# Side-chain swaps in a nanobody against the ribonuclease P protein

Target, the ribonuclease P protein component from Actinomycetes: MLPPAARLRRRAEFAATTRGGRRAGRGSLVVHLAPPDGDATVPRVGFAVSRAVGNAVVRNTVRRRLRHLVRDRLDTLPDGSTLVVRALPAAAERTFQELARDLDAALTAAREPRRGGPRQPGRTGMKARRSGGAS

Starting binder, a 118-residue nanobody (VHH): QVQLQESGGGLVQPGGSLRLSCAASGSIDDIIAMGWYRQVPGKERELVATILVTGKTNFADSARGRFTISRGNAKNTVYLQMNNLKPEDTAVYYCWSSEFDDIGDNTWGQGTQVTVSS

Computed backbone of the complex, before any changes:
Amino acid sequence: MLPPAARLRRRAEFAATTRGGRRAGRGSLVVHLAPPDGDATVPRVGFAVSRAVGNAVVRNTVRRRLRHLVRDRLDTLPDGSTLVVRALPAAAERTFQELARDLDAALTAAREPRRGGPRQPGRTGMKARRSGGAS
Amino acid sequence: QVQLQESGGGLVQPGGSLRLSCAASGSIDDIIAMGWYRQVPGKERELVATILVTGKTNFADSARGRFTISRGNAKNTVYLQMNNLKPEDTAVYYCWSSEFDDIGDNTWGQGTQVTVSS
């Protein structure tokens, strides 16, 4: 088990990924993909599988499946990028193949450029917090 | 946890070749990448080469074209083939690995000395 100070630093790194990266949700998964911090060249990967997904056995199974799926896709990640894969409760009920499809769709979406312009059709006089994307 | 064991260091003349080996044991299914760093006394460790478990490689500029990195058939062993060695390649070479869920942490071997001298 990591010391408390090391766990806090790891949590800060995960938080930075979720704030500074691109986010995409598909089916049972949400991915956060952040560019390299500094001159890192090897991708870094973490998983977020909360108690909402299920008991410890279920969560460990989901995490293991996601590790296997991400391992096969490491080449698709930008050099030095950081990937966090968050499992939604539906992930517990996915087959391995359905989980793979969710992951591929989410990774593809996270690499696409953000859409431009306002995303508030039909609203007059109100503006979204972000025009053309998050910031 | 992952453990790393290096071998293959030694003394070689300029222009010669040397092959370093690193074997991983323990939780090897957690490995994302393995590779090599080197350290000259009084300097920081510097990257030499990395290889992802997928086979994708990356090299420092000082190594590109002279060194190759590969995985063995067992997938838990990596090799650094070092050709056309120069005195400035003299250093302690460390095997290194990166693992899932250990963002910011790495595993290091004990190091093996490479000396390039007439």

The site centres on target strand residues R44 to F47 and the preceding loop, T41 to P43. Helices flank it, with R10, E13 and F14 on one side and R67, V70, R71, L74 and D75 on the other. Numbering is sequential along each chain, with no antibody scheme applied.

All structures and outcomes here are model predictions, untested by experiment. Each trial makes two swaps in the parent, the best binder so far.

## 1. T50I and D101W

The T50I/D101W variant is predicted to bind more weakly than the parent. In CDR3, D101 forms a salt bridge with target R67 and a hydrogen bond to the backbone of F47. Tryptophan gives these up to lie against target R10, E13, F14 and the strand, while binder I103 loses some of its packing there. In CDR2, I50 keeps target V42 and adds T41. The new packing may not repay the lost polar bonds.

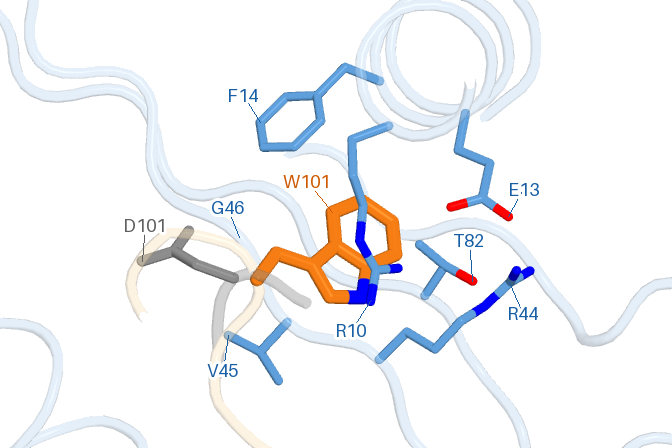
D101W near target R10, E13, F14 and R44 to G46, with the old side chain gray, the new one orange and target residues blue. Here and below, any dashes link polar atoms that lie close in one sampled model; a bond that most other predictions lack is treated as absent in the text.

## 2. L52M and S98D

If L52M and S98D are introduced, predicted binding weakens sharply, and no reliable complex emerges. In the parent, L52 of CDR2 rests on target V42 and P43, while S98 of CDR3 only grazes V42. A flexible methionine might fit this loop less well, or aspartate might put a charge beside a nonpolar patch. Without a dependable structure, both remain conjecture.

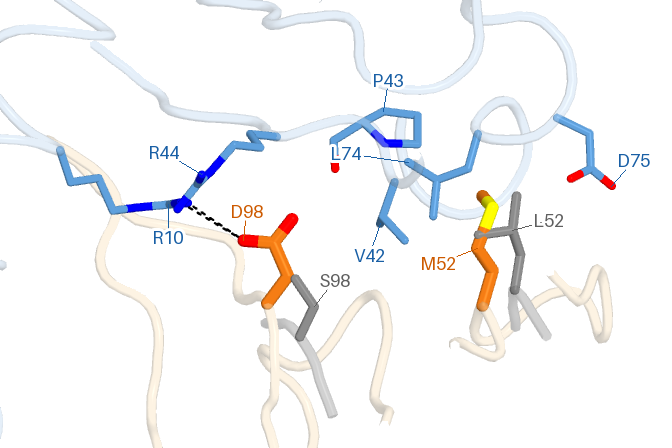
L52M and S98D near target V42, P43 and R44.

## 3. T50L and G104W

With T50L and G104W, predicted binding gets much worse. Leucine makes only glancing contact with target V42, on which threonine sits firmly. Tryptophan in CDR3 reaches target R10, E13 and F14, but binder D101 loses its backbone bond to R10 and binder I103 loses E13. As in trial 1, a large ring seems to gain surface at its neighbours' expense, though leucine may share the blame.

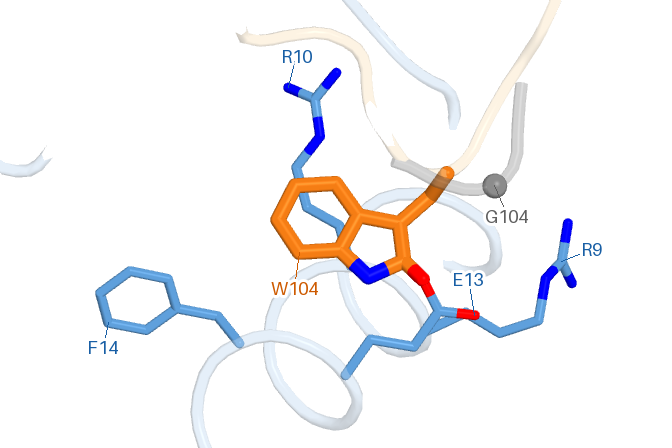
G104W beside target R9, R10, E13 and F14.

## 4. T50I and K56V

The T50I/K56V variant is expected to bind far more weakly than the parent, and the model cannot place it with confidence. In CDR2, K56 lies against target D75 and pairs with D79, an interaction the short, uncharged valine cannot make. Because T50I still allows a modelled complex in trial 1, losing the lysine is the likelier cause.

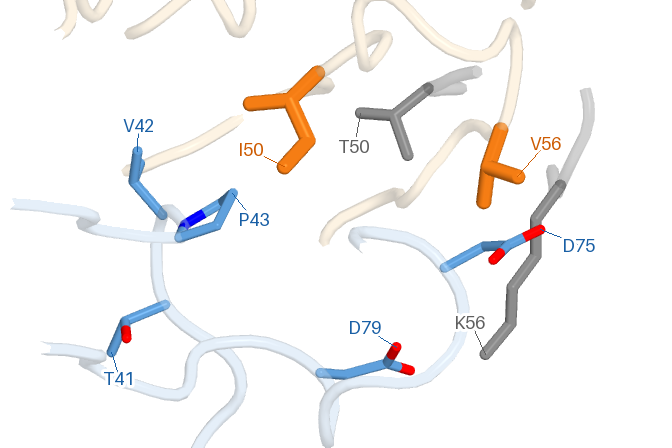
T50I and K56V near target T41, V42, D75 and D79.

## 5. D29Y and I103L

Introducing D29Y and I103L improves predicted binding, and this variant becomes the parent. L103 keeps isoleucine's packing on target F14, R44 and V45, gives up E13, G46 and T82, and adds a backbone hydrogen bond to R44. Moving the side-chain branch away from the backbone may let CDR3 settle better against the strand. In CDR1, Y29 merely brushes target R71, to which D29 makes a backbone bond. The contacts do not clearly account for the gain.

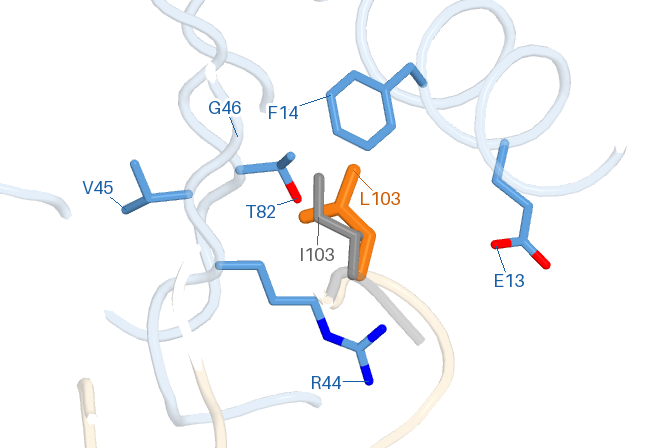
I103L among target E13, F14, R44, V45, G46 and T82.

## 6. K56H and F100Y

When it comes to K56H and F100Y, predicted binding falls steeply, with no trustworthy placement. F100 of CDR3 sits among target V45, F47, R67, V70 and R71, a largely nonpolar pocket where a tyrosine hydroxyl may lack room or a partner. Histidine is shorter than lysine and mostly neutral, so it would probably forfeit the salt bridge to target D79. Either swap could be responsible.

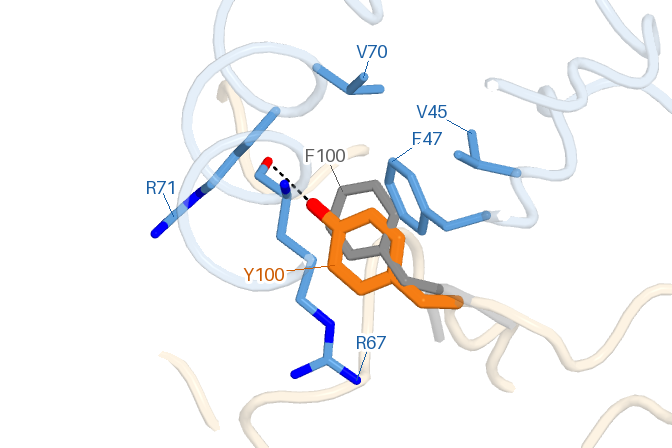
F100Y among target V45, F47, R67, V70 and R71.

## 7. N58K and L103I

Against the parent, the N58K/L103I variant shows much weaker predicted binding. In CDR2, position 58 leaves target T41 and forms a salt bridge with D79, already the partner of binder K56. I103 recovers its broader packing but loses the backbone bond to target R44. That bond may matter more than extra surface, or the neighbouring lysines may compete for one acid.

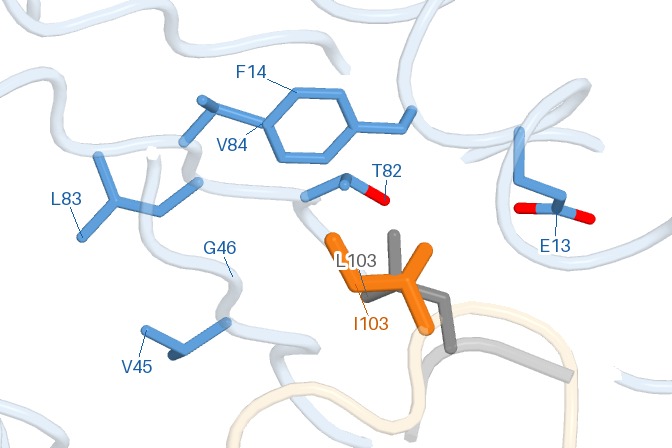
L103I near target E13, F14, V45, G46 and T82.

## 8. I31D and L103F

If I31D and L103F are made, binding is predicted to weaken greatly, and the complex becomes uncertain. I31 of CDR1 has no persistent target contact, so any harm from aspartate could be indirect, through loop shape. A rigid phenyl ring may also be too bulky for leucine's place against target F14, R44 and V45.

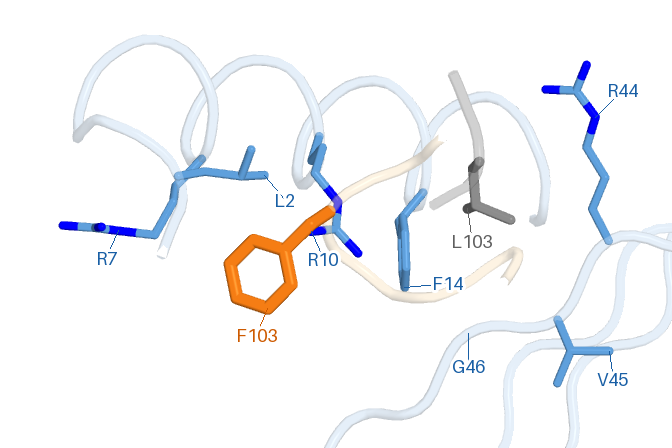
L103F near target F14, R44, V45 and G46, with the variant superimposed on the parent's pose.

## 9. V53D and G104R

With V53D and G104R, predicted binding again gets far worse, and no convincing arrangement is found. V53 of CDR2 lies against target R71. Aspartate looks complementary to arginine, but it would replace a nonpolar contact with a charge that is costly to shield from water. G104 only skims target E13 and R44, and this trial cannot show what arginine does in its place.

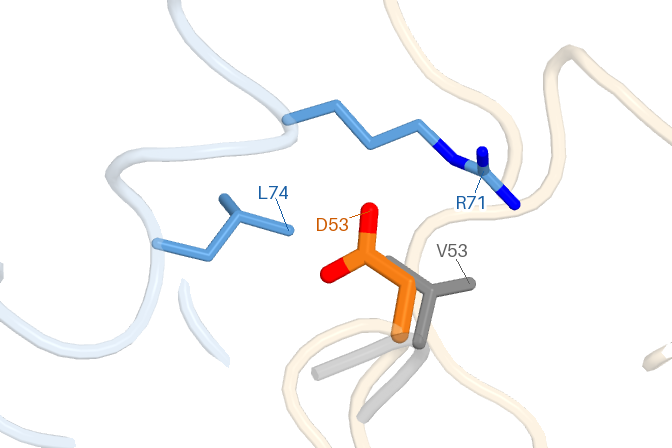
V53D near target R71 and L74, with the variant superimposed on the parent's pose.

## 10. T54K and F100L

The T54K/F100L variant is computed to bind much less tightly than the parent. L100 retains target V45, F47 and R67 but no longer reaches V70 or R71, and binder D101 loses its hydrogen bonds to the strand backbone. In CDR2, K54 trades threonine's hydrogen bond to target D75 for one to the backbone of D72. An underfilled pocket plausibly loosens CDR3, and a new salt bridge from binder D102 to target R63 does not rescue the design.

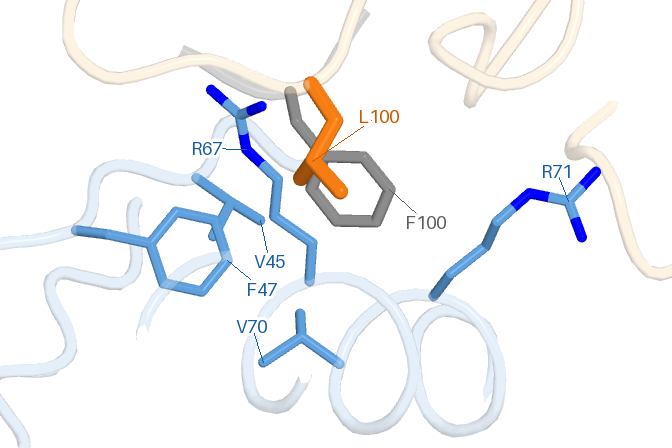
F100L among target V45, F47, R67, V70 and R71.

## 11. N58H and D101E

Introducing N58H and D101E lowers predicted binding. H58 keeps target T41 and adds a hydrogen bond to D79. E101 forms a salt bridge with target R67 but loses aspartate's hydrogen bonds to R10 and to the backbone of V45 and F47. One extra methylene appears enough to disturb the pairing with the strand, which may be worth more than the salt bridge.

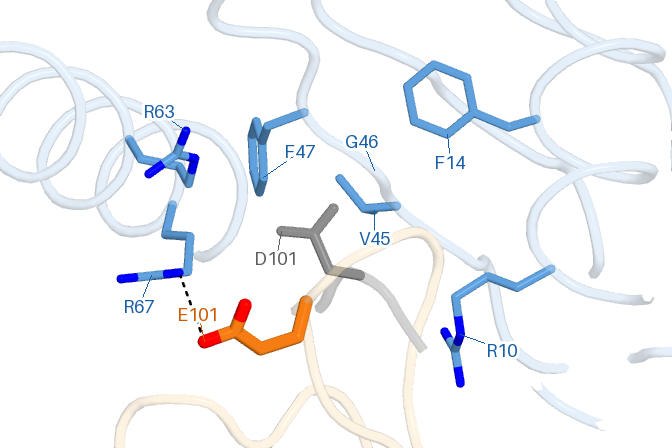
D101E near target R10, V45, F47 and R67.

## 12. W96I and L103Y

For W96I with L103Y, predicted binding gets worse. Y103 leaves target F14, R44 and V45 for R11, losing the backbone bond to R44, which again suggests that a ring fits poorly here. I96, at the base of CDR3, still touches target V42, but binder A33 and L52 lose that residue. New contacts from L52 to target L74 and from binder S98 to the P43 backbone evidently fall short.

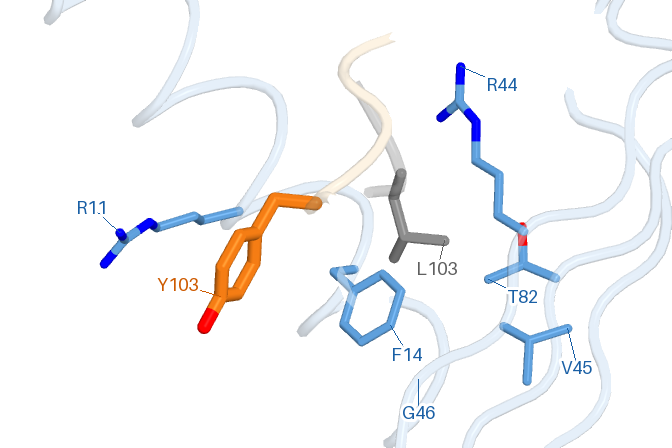
L103Y near target R11, F14, R44 and V45.

## 13. D102Q and G104R

The D102Q/G104R variant is predicted to bind more tightly than the parent, and replaces it. R104 lies along target E13 and forms a salt bridge with D37, finding acidic partners on an otherwise arginine-rich surface. D102 has only marginal target contacts by now, whereas Q102 makes a backbone bond to target R44, as does binder D105. The credit cannot be divided, but since arginine is acceptable here, V53D becomes the main suspect in trial 9.

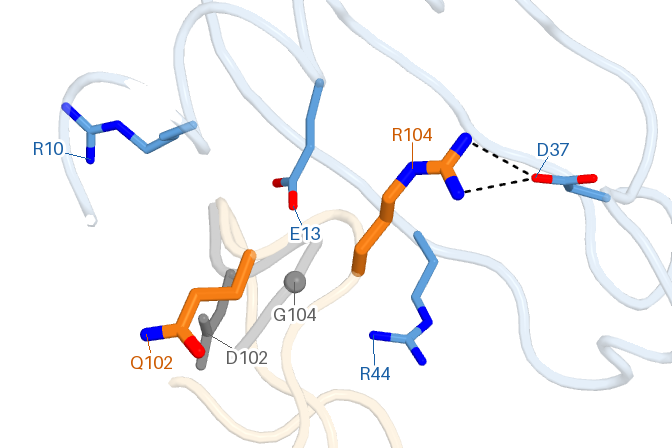
G104R and D102Q near target R10, E13, D37 and R44.

## 14. D30L and S98N

If D30L and S98N are added, predicted binding improves, and both are carried forward. In CDR1, D30 has drifted from its initial salt bridge with target R67. Leucine packs against that arginine, as does binder Y29, probably exploiting its nonpolar stem. N98 lies on target R44, as serine does in the parent. Binder R104 gains a salt bridge with target E13, and the backbone bond to R44 passes from binder Q102 to L103, so the benefit may be partly indirect.

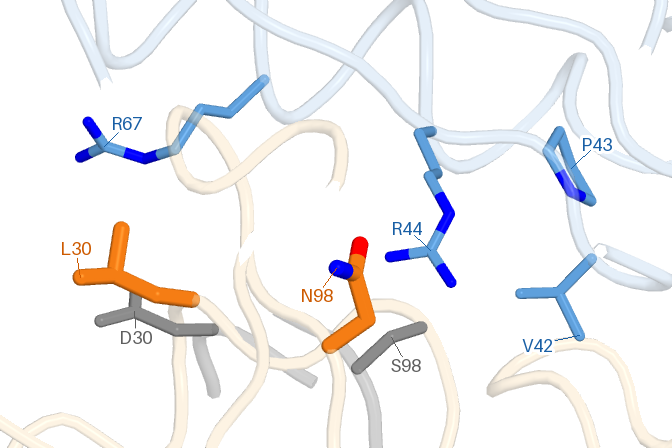
S98N and D30L near target V42, P43, R44 and R67.

## 15. I32Y and D105F

With I32Y and D105F, predicted binding deteriorates severely, and the binder has no dependable position. I32 of CDR1 fits against target V45 and L74, where tyrosine may be too large. Phenylalanine at 105 in CDR3 removes the parent's salt bridge with target R9. Their separate costs are unknown.

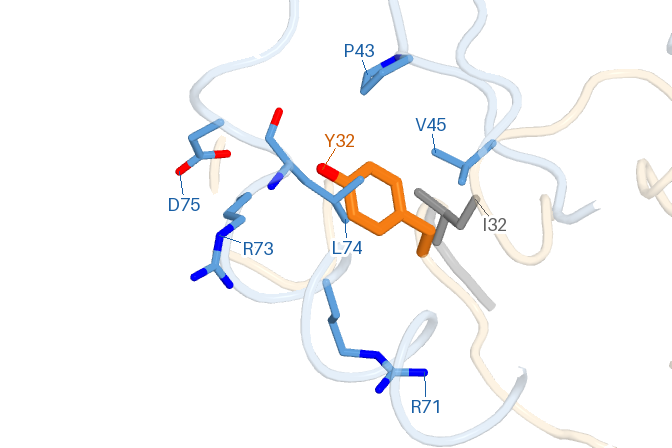
I32Y near target V45, R71 and L74, with the variant superimposed on the parent's pose.

## 16. Y29D and R104G

The Y29D/R104G variant, which restores two starting residues, is predicted to bind more weakly than the parent. D29 keeps the backbone bond to target R71 that Y29 now makes, but loses the packing on R67. Glycine forfeits the salt bridges with target E13 and D37, and binder N106 loses its hydrogen bond to R44. This supports keeping the tyrosine and arginine, without ranking one above the other.

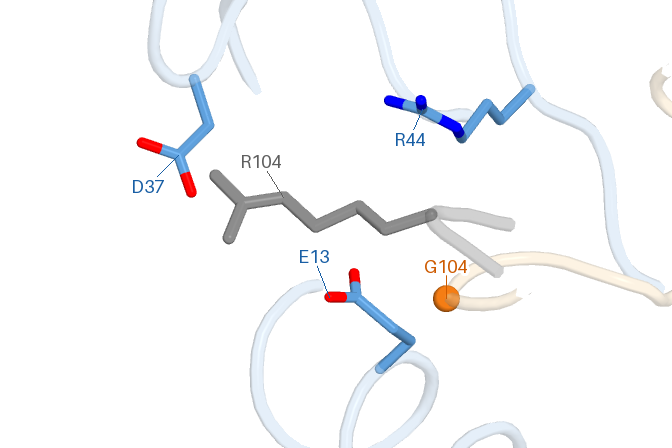
R104G near target E13, D37 and R44.

## The best design and what the target wants

The design from trial 14 is the overall best, carrying D29Y, D30L, S98N, D102Q, I103L and G104R. Its interface is modelled with confidence, and its predicted binding is far stronger than the starting binder's.

Final sequence: QVQLQESGGGLVQPGGSLRLSCAASGSIYLIIAMGWYRQVPGKERELVATILVTGKTNFADSARGRFTISRGNAKNTVYLQMNNLKPEDTAVYYCWSNEFDQLRDNTWGQGTQVTVSS

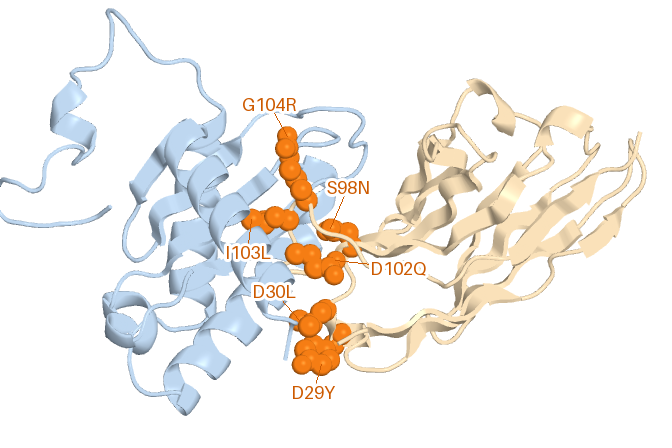
The final complex, with the target pale blue, the binder pale orange and side chains that differ from the start as orange spheres.

Because every swap has a companion, preferences at single positions are inferences. The predictions favor a CDR3 fitted closely to the target strand: phenylalanine at 100 in the pocket of V45, F47 and V70, a short aspartate at 101 bonding to the strand backbone, and leucine at 103 against F14 and V45. Arginine at 104 suits target E13 and D37, while aspartate at 105 meets R9.

In CDR1, they favor tyrosine at 29 and leucine at 30 against target R67, with isoleucine at 32 on V45 and L74. In CDR2, T50 and L52 cover target V42 together with binder W96, V53 rests on R71, and T54 and K56 supply a hydrogen bond and a positive charge for D75 and D79.

The changes to avoid are aromatic rings at 101, 103 or 104, larger nonpolar residues at 50, and replacement of F100 or K56. Adding acids simply because the target is rich in arginine finds no support, and the predictions favor preserving the bonds to the strand over gaining extra surface or a lone salt bridge.